Engineer: The target is the bacterial PhnA protein, possibly a single domain of it: MFWRIITHTCGHRERISADGPYVVVEQRLRKARQSMCDSCTGHVNRWDNKLLGFCDLWGTQRQCDQAEPIRRRALNRVDALARHARIGEQDAFAVLRRQILHRDDAAWWIEHRDDAVEILAQNIEL

The starting binder is a nanobody: QVQLVETGGGLVQPGGSLRLSCTASGFTIKNSLLTWYRQAPGKQRELVAVIGASGSSTNYTDSVRGRFTISRDNTKNMVYLQMNSLKPEDTAVYYCNVFLRSSWGQGTQVTVSS

The two are predicted to dock like this:
Amino acid sequence: MFWRIITHTCGHRERISADGPYVVVEQRLRKARQSMCDSCTGHVNRWDNKLLGFCDLWGTQRQCDQAEPIRRRALNRVDALARHARIGEQDAFAVLRRQILHRDDAAWWIEHRDDAVEILAQNIEL
Amino acid sequence: QVQLVETGGGLVQPGGSLRLSCTASGFTIKNSLLTWYRQAPGKQRELVAVIGASGSSTNYTDSVRGRFTISRDNTKNMVYLQMNSLKPEDTAVYYCNVFLRSSWGQGTQVTVSS
Repeated sequence: MFWRIITHTCGHRERISADGPYVVVEQRLRKARQSMCDSCTGHVNRWDNKLLGFCDLWGTQRQCDQAEPIRRRALNRVDALARHARIGEQDAFAVLRRQILHRDDAAWWIEHRDDAVEILAQNIEL
Repeated sequence: QVQLVETGGGLVQPGGSLRLSCTASGFTIKNSLLTWYRQAPGKQRELVAVIGASGSSTNYTDSVRGRFTISRDNTKNMVYLQMNSLKPEDTAVYYCNVFLRSSWGQGTQVTVSS
């Protein structure tokens, strides 16, 4: 079993497995050197989402870290759709956006990573 | 994207009534926010009425308030627009739309003429 130590862009180090085909290992090492470590990535994602108005997630630390980019993508998708809203849809998009910002269940976001927006768009009242 | 089908249009005299229907073949529109629009020749498409998912919340553009009634029957997967006291300015192609889930259909022509 072979290991390489790399330094992330945040300055933190990680021991990464060097077992496997050369091309796969080199791509893995290059990606790691060009990114922040998982801890710093989680912290930045949480802080950025707080600035956008997201509530705090409920769940395990791992679940919350995984859900942060998922809910961010959902908000970005809603905002993109809203730029082309049909006349009279503005209030519905506002409701949908608020539901995204306040959905605090990390496990739910993970389960619904591909259909969250469609699910939250149901049962809208104005 | 879901295709909706608008039916119930036709030619009526001023003061007449029509009932439009909105359906989705092979797909449920239950629990979805639905809006009726209309487009007269040479004009932009405009909002007519909106109904919330349960049917308990509705709203109308000022020019139709009191004359048009939007309703839904979720057991039949149907939404309706009852149009009373029709006027020549109501002449348009009428479209329904489900929030985030439908593209524009063909519409149904309503013509109010003496």

How does it sit?

Analyst: Every structure and outcome here is a computed prediction, with no affinity measured. Numbering runs sequentially along each chain, without an antibody scheme.

The binder's F99, in CDR3, rests against target E89, A92, F93, L96, A121 and I124, a mostly helical, largely hydrophobic patch. Binder L100 adds contact with target F93.

On one side is the target's C-terminal tail. Binder N31 and A53 make backbone hydrogen bonds to it, S54 and S57 hydrogen-bond to its E125, and L33 and V50 lie against its L126. On the other side is a target loop, where R86 meets binder N97, S102 and W104, while I87 and G88 meet framework Y37 and L47. This design is our initial parent sequence.

Engineer: Would N31Y with A53W likely compromise the binder's hold on the target?

Analyst: Yes, the predicted hold is far weaker. In CDR1, Y31 keeps the backbone bond to target N123 and adds contact with Q122. In CDR2, W53 touches target N123 and E125 but lacks alanine's backbone bond to I124, and binder L33 loses I124 too. The added bulk may push the tail out of place.

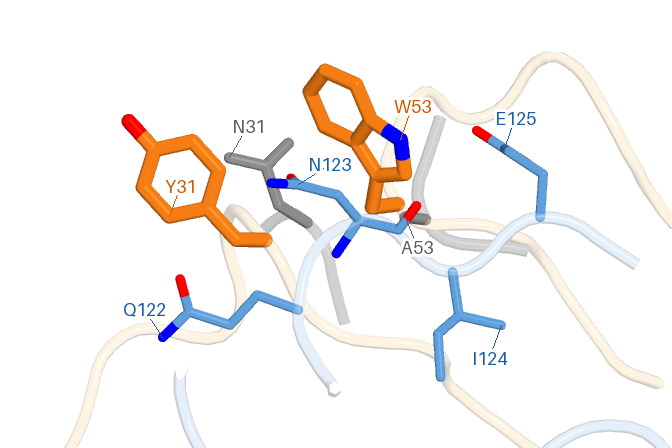
Binder mutations N31Y and A53W beside target Q122 to E125, with old side chains gray, new ones orange and target residues blue. These views use one predicted model apiece and draw its polar contacts as dashes; some don't hold up in repeat predictions, and the text doesn't count them.

Engineer: Do S54E, F99Y and L100Y together reduce affinity?

Analyst: Yes, predicted affinity falls sharply, and no reliable pose emerges. Glutamate replaces a hydrogen-bond partner of target E125 with a like charge, while the tyrosines bring hydroxyls to the hydrophobic surface around target F93. Any of these could be responsible.

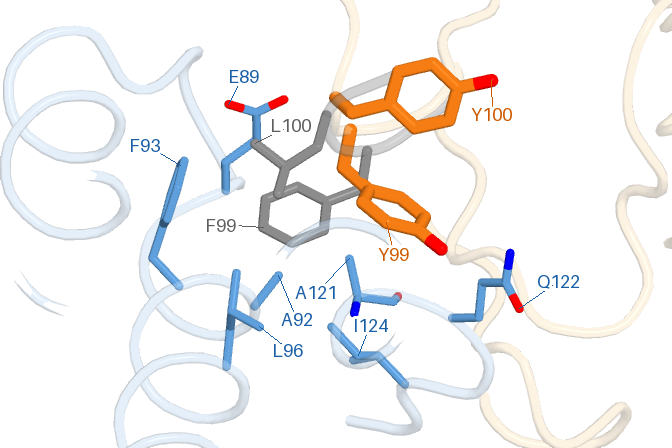
F99Y and L100Y overlaid on the parent's pose, near target A92, F93, L96 and I124.

Engineer: I only have budget for variants that improve binding. Does L33I with A53Y and S103P qualify?

Analyst: It doesn't; predicted binding drops steeply, and the binder's placement is uncertain. Isoleucine reshapes the side chain that meets target I124 and L126, tyrosine may crowd the tail, and proline restricts the CDR3 backbone at a position that only grazes target R86.

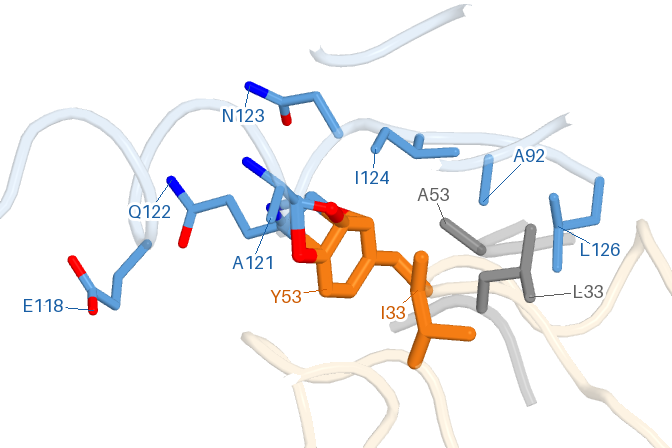
A53Y and L33I with target A121, N123, I124 and L126.

Engineer: What is the binding consequence of N31M, S57D and F99P?

Analyst: Decline, and a large predicted one, with no dependable pose. Proline removes the aromatic ring that spans the target's hydrophobic patch, and aspartate puts negative charge where serine bonds to target E125. Binder position 31 interacts through its backbone, so methionine is a less obvious suspect.

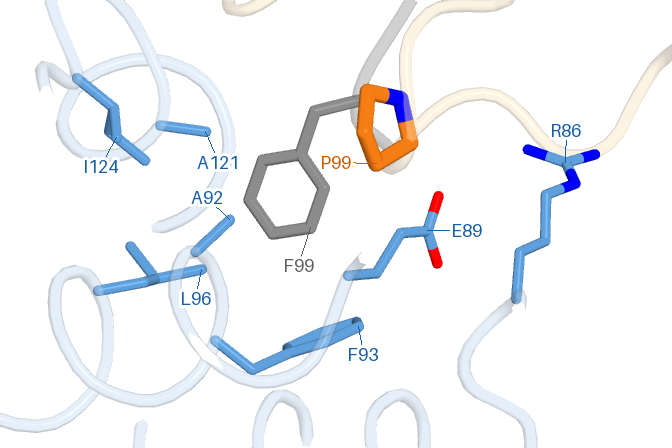
F99P superimposed on the parent's pose, among target E89, A92, F93, L96 and I124.

Engineer: With G52D, F99V and S102E, is this a worse binder than the parent sequence?

Analyst: Yes, it is predicted to bind far worse, and its position is unresolved. Valine is probably too short to cover phenylalanine's patch, and aspartate adds charge where glycine just brushes target I124 and E125. Glutamate could in principle pair with target R86, but its own effect is hidden.

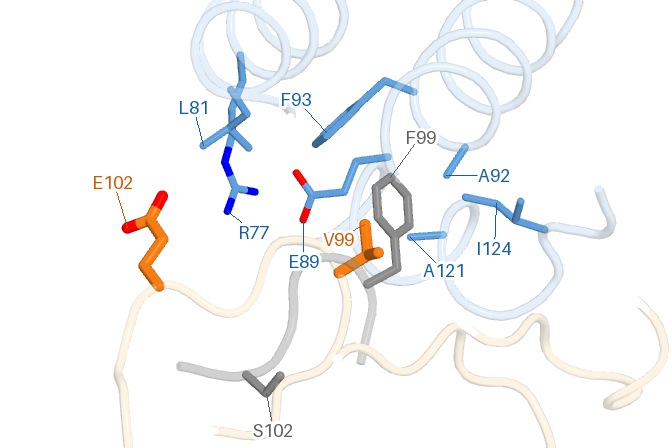
F99V and S102E with target E89, A92, F93 and A121.

Engineer: Would A53K with S54Y likely loosen the hold?

Analyst: Yes, greatly, according to the prediction, which offers no trustworthy pose. The original alanine and serine let CDR2 approach closely enough for backbone bonds to target I124 and E125. Two large side chains may prevent that, even though lysine's charge complements E125.

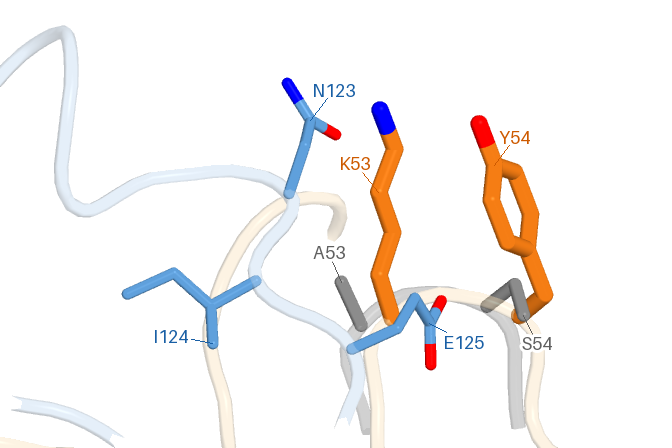
A53K and S54Y laid onto the parent's pose beside target N123, I124 and E125.

Engineer: Does A53I with S102T lower affinity?

Analyst: Yes, computed affinity is much lower, and the binder has no clear placement. Both mutations add branching next to the backbone at positions whose backbone bonds to the target, 53 at the tail and 102 at R86. That could disturb either contact.

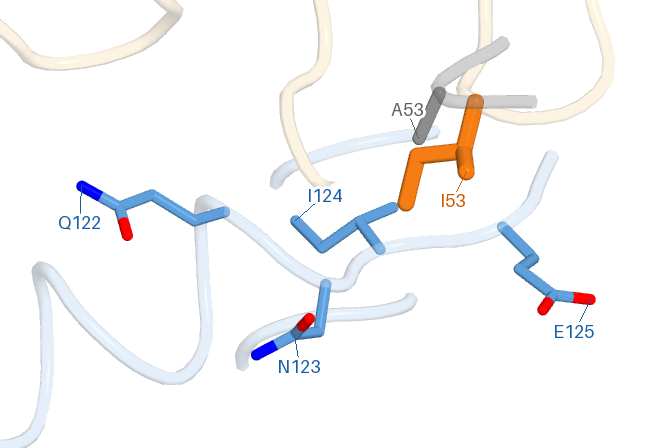
A53I alongside target Q122, N123, I124 and E125.

Engineer: Does S54K with F99L earn a place in the budget?

Analyst: It doesn't; predicted binding goes far down. Binder K54 keeps the backbone bond to target E125 but loses serine's side-chain bond and forms no salt bridge. L99 still touches target E89, A92 and F93 but no longer reaches L96, A121 or I124, and binder V50 loses target L126.

New contacts appear from binder N31, V98 and L100 to target Q122, R86 and E118, respectively. They apparently cannot make up for the losses.

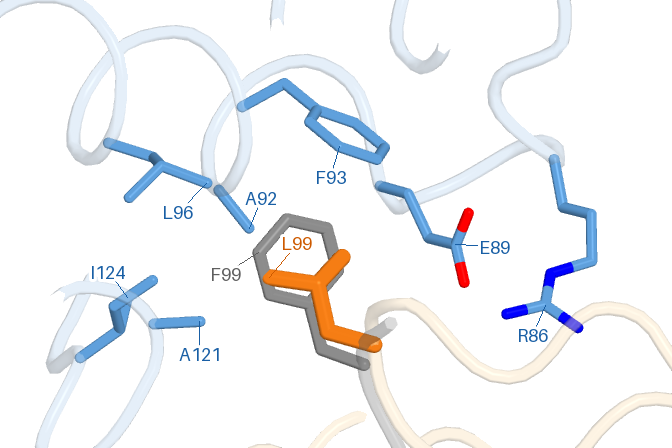
F99L with target E89, A92, F93, L96, A121 and I124.

Engineer: How would you sum up the effect of L33V with F99M?

Analyst: A steep predicted decline, without a credible pose. Valine is shorter than the leucine that reaches target I124 and L126, and methionine swaps a flat ring for a flexible chain. Both remain hydrophobic, which suggests that shape matters here too.

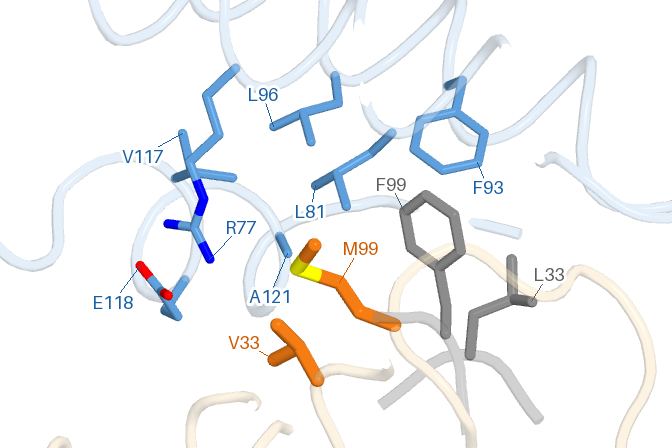
F99M and L33V with target F93, L96, V117 and A121.

Engineer: Is the binder worse than the parent sequence after A53L and S102N?

Analyst: Yes, much worse in the prediction, and no pose can be trusted. Leucine again enlarges a residue that sits tight against target N123 and I124. Asparagine could keep serine's backbone bond to target R86, so crowding at 53 is plausible, though not isolated.

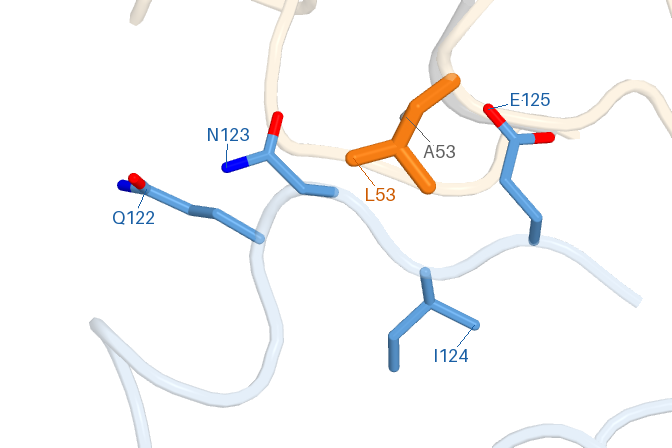
A53L overlaid on the parent's pose, next to target Q122 to E125.

Engineer: Would A53N with N97R likely weaken the hold?

Analyst: Yes, the modelled hold is weaker. The binder adopts a different pose, where N53 has no stable target contact and R97 forms a salt bridge with target D48. The original N97 hydrogen-bonds to target R86, so repulsion between the two arginines may encourage the move.

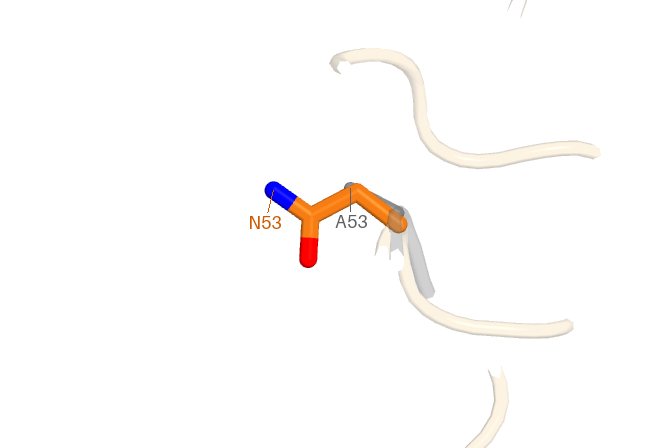
A53N with the parent binder laid onto the variant's pose, where no target residue is near enough to draw.

Engineer: Do S54H and S56D reduce affinity?

Analyst: Yes, predicted affinity decreases greatly. Binder H54 rests against target E125 without either of serine's hydrogen bonds. D56 puts a negative charge near that glutamate, which S56 only skims, and probably repels it. Elsewhere, binder L47 gains contact with target I87, while N97 loses its bond to target R86.

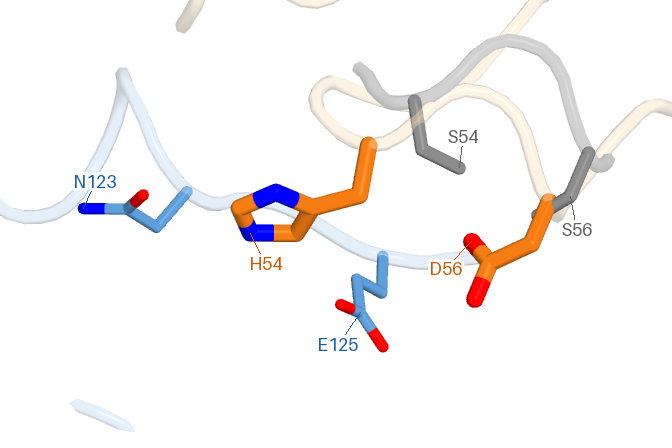
S54H and S56D near target N123 and E125.

Engineer: Is S54D with S56D worth the budget?

Analyst: No, binding is expected to fall a long way, and the pose is uncertain. Two acids now occupy positions beside target E125, one replacing a serine that bonds to it. Charge repulsion is a reasonable inference.

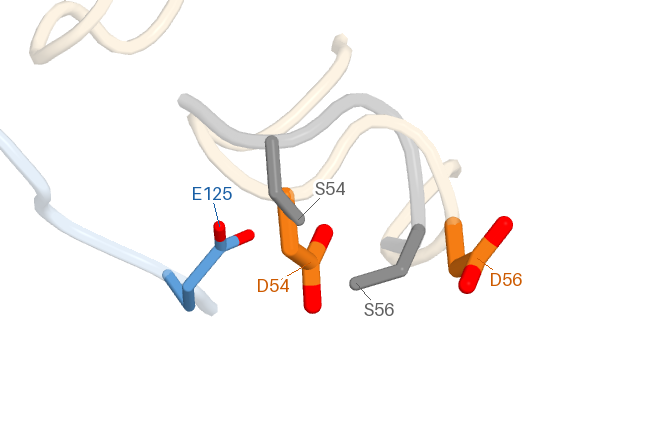
S54D and S56D superimposed on the parent's pose beside target E125.

Engineer: What do N97S and S102D do to binding?

Analyst: Improvement, as predicted. The smaller S97 still hydrogen-bonds to target R86, and binder position 102 trades a backbone bond for a salt bridge with that arginine. Charge pairing plausibly helps, although the two mutations cannot be separated. The earlier S102E variant also changes F99 and G52, so it is no fair comparison. Both mutations carry forward into the new parent sequence.

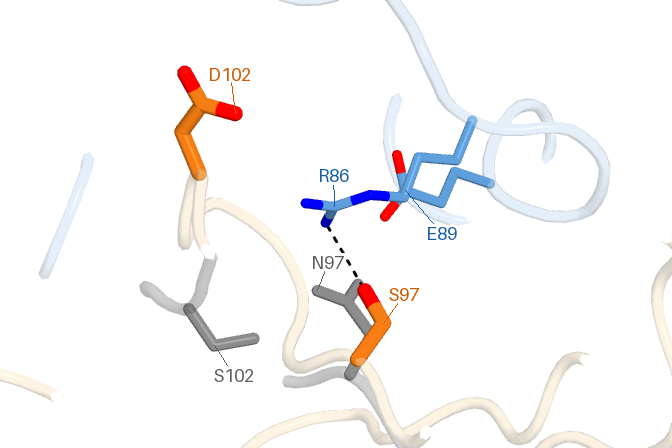
N97S and S102D with target R86 and E89.

Engineer: After V50K, A53S and S103I, is the binder worse than this parent sequence?

Analyst: No, it is predicted to bind better. Binder K50 keeps valine's contact with target L126 and adds a salt bridge to D91 and a hydrogen bond to the G88 backbone. Lysine suits such a spot, with a hydrocarbon stem and a charged tip.

Binder S53 keeps the backbone pairing with target I124, and its small polar side chain bonds to the backbone of Q122, N123 and I124. I103, like the serine it replaces, hardly touches target R86. Binder N31 loses its bond to target N123, and L47 its contact with G88. No mutation can take sole credit, and all three join the parent sequence.

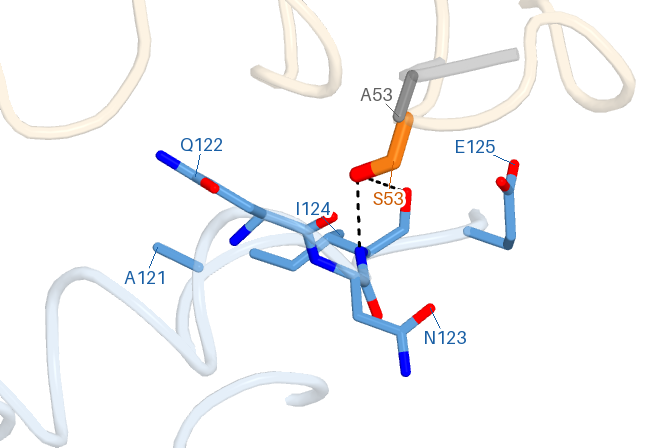
A53S beside target A121 to E125.

Engineer: Would L33T with F99W likely compromise the hold?

Analyst: Yes, severely in the prediction, leaving no convincing pose. Threonine is shorter and more polar than the leucine lying against target I124 and L126. Tryptophan stays aromatic but may be too large for the space around target A92 and A121.

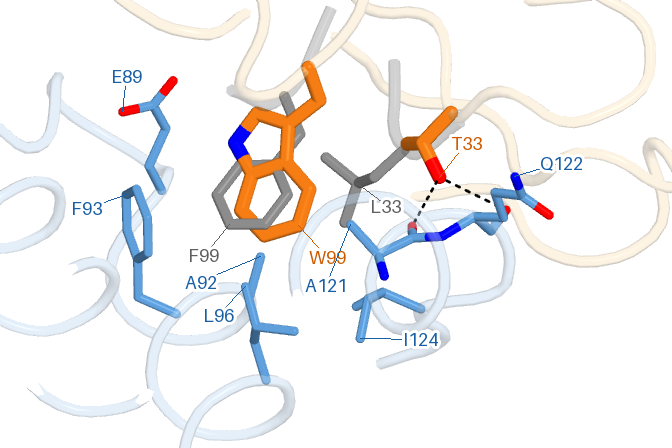
F99W and L33T with target A92, F93, L96, A121 and I124.

Engineer: Does S97D with L100F lower affinity?

Analyst: Yes, computed affinity drops heavily, with no settled pose. Phenylalanine may fit poorly where leucine meets target F93 and A121. Aspartate looks compatible with serine's partner, target R86, but binder D102 already pairs with it, and target E89 is also acidic. The contacts leave the cause open.

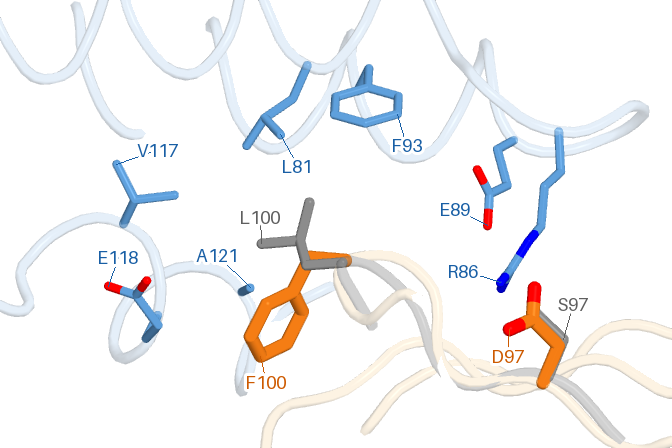
L100F and S97D laid onto the parent's pose, with target R86, E89, F93 and A121.

Engineer: Which design comes out best overall?

Analyst: The one carrying V50K, A53S, N97S, S102D and S103I. It is predicted to bind better than the start, with moderate confidence in its interface. Its sequence is: QVQLVETGGGLVQPGGSLRLSCTASGFTIKNSLLTWYRQAPGKQRELVAKIGSSGSSTNYTDSVRGRFTISRDNTKNMVYLQMNSLKPEDTAVYYCSVFLRDIWGQGTQVTVSS

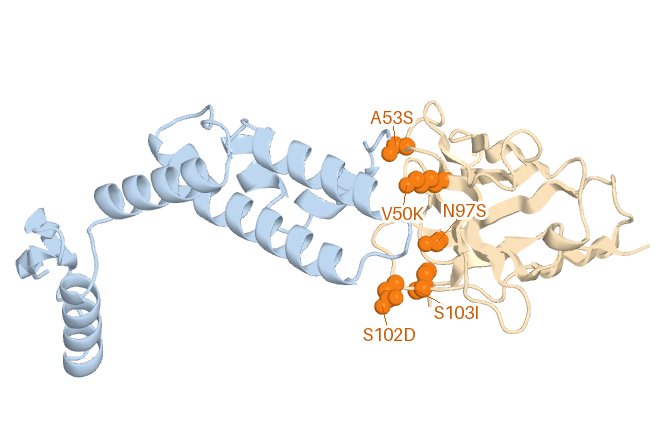
The whole final complex, with the target pale blue, the binder pale orange and side chains that differ from the start as orange spheres.

Engineer: What does this target want from a binder?

Analyst: The predictions favor binder F99 on the hydrophobic patch, flanked by L33 and L100. Every variant replacing one of these fares far worse, though always with other mutations present.

Along the target's tail, they favor small residues: serine at binder 53 for the backbone, and serines at 54 and 57 for E125. They also favor complementary charges, with binder K50 facing target D91 and binder D102 facing target R86, supported by a neutral hydrogen-bonding residue such as serine at 97.

They disfavor bulk at binder 53 and 54, acids near target E125, charge at binder 97, and reshaping the hydrophobic trio. Since the mutations always come in groups, these preferences remain inferences from combinations.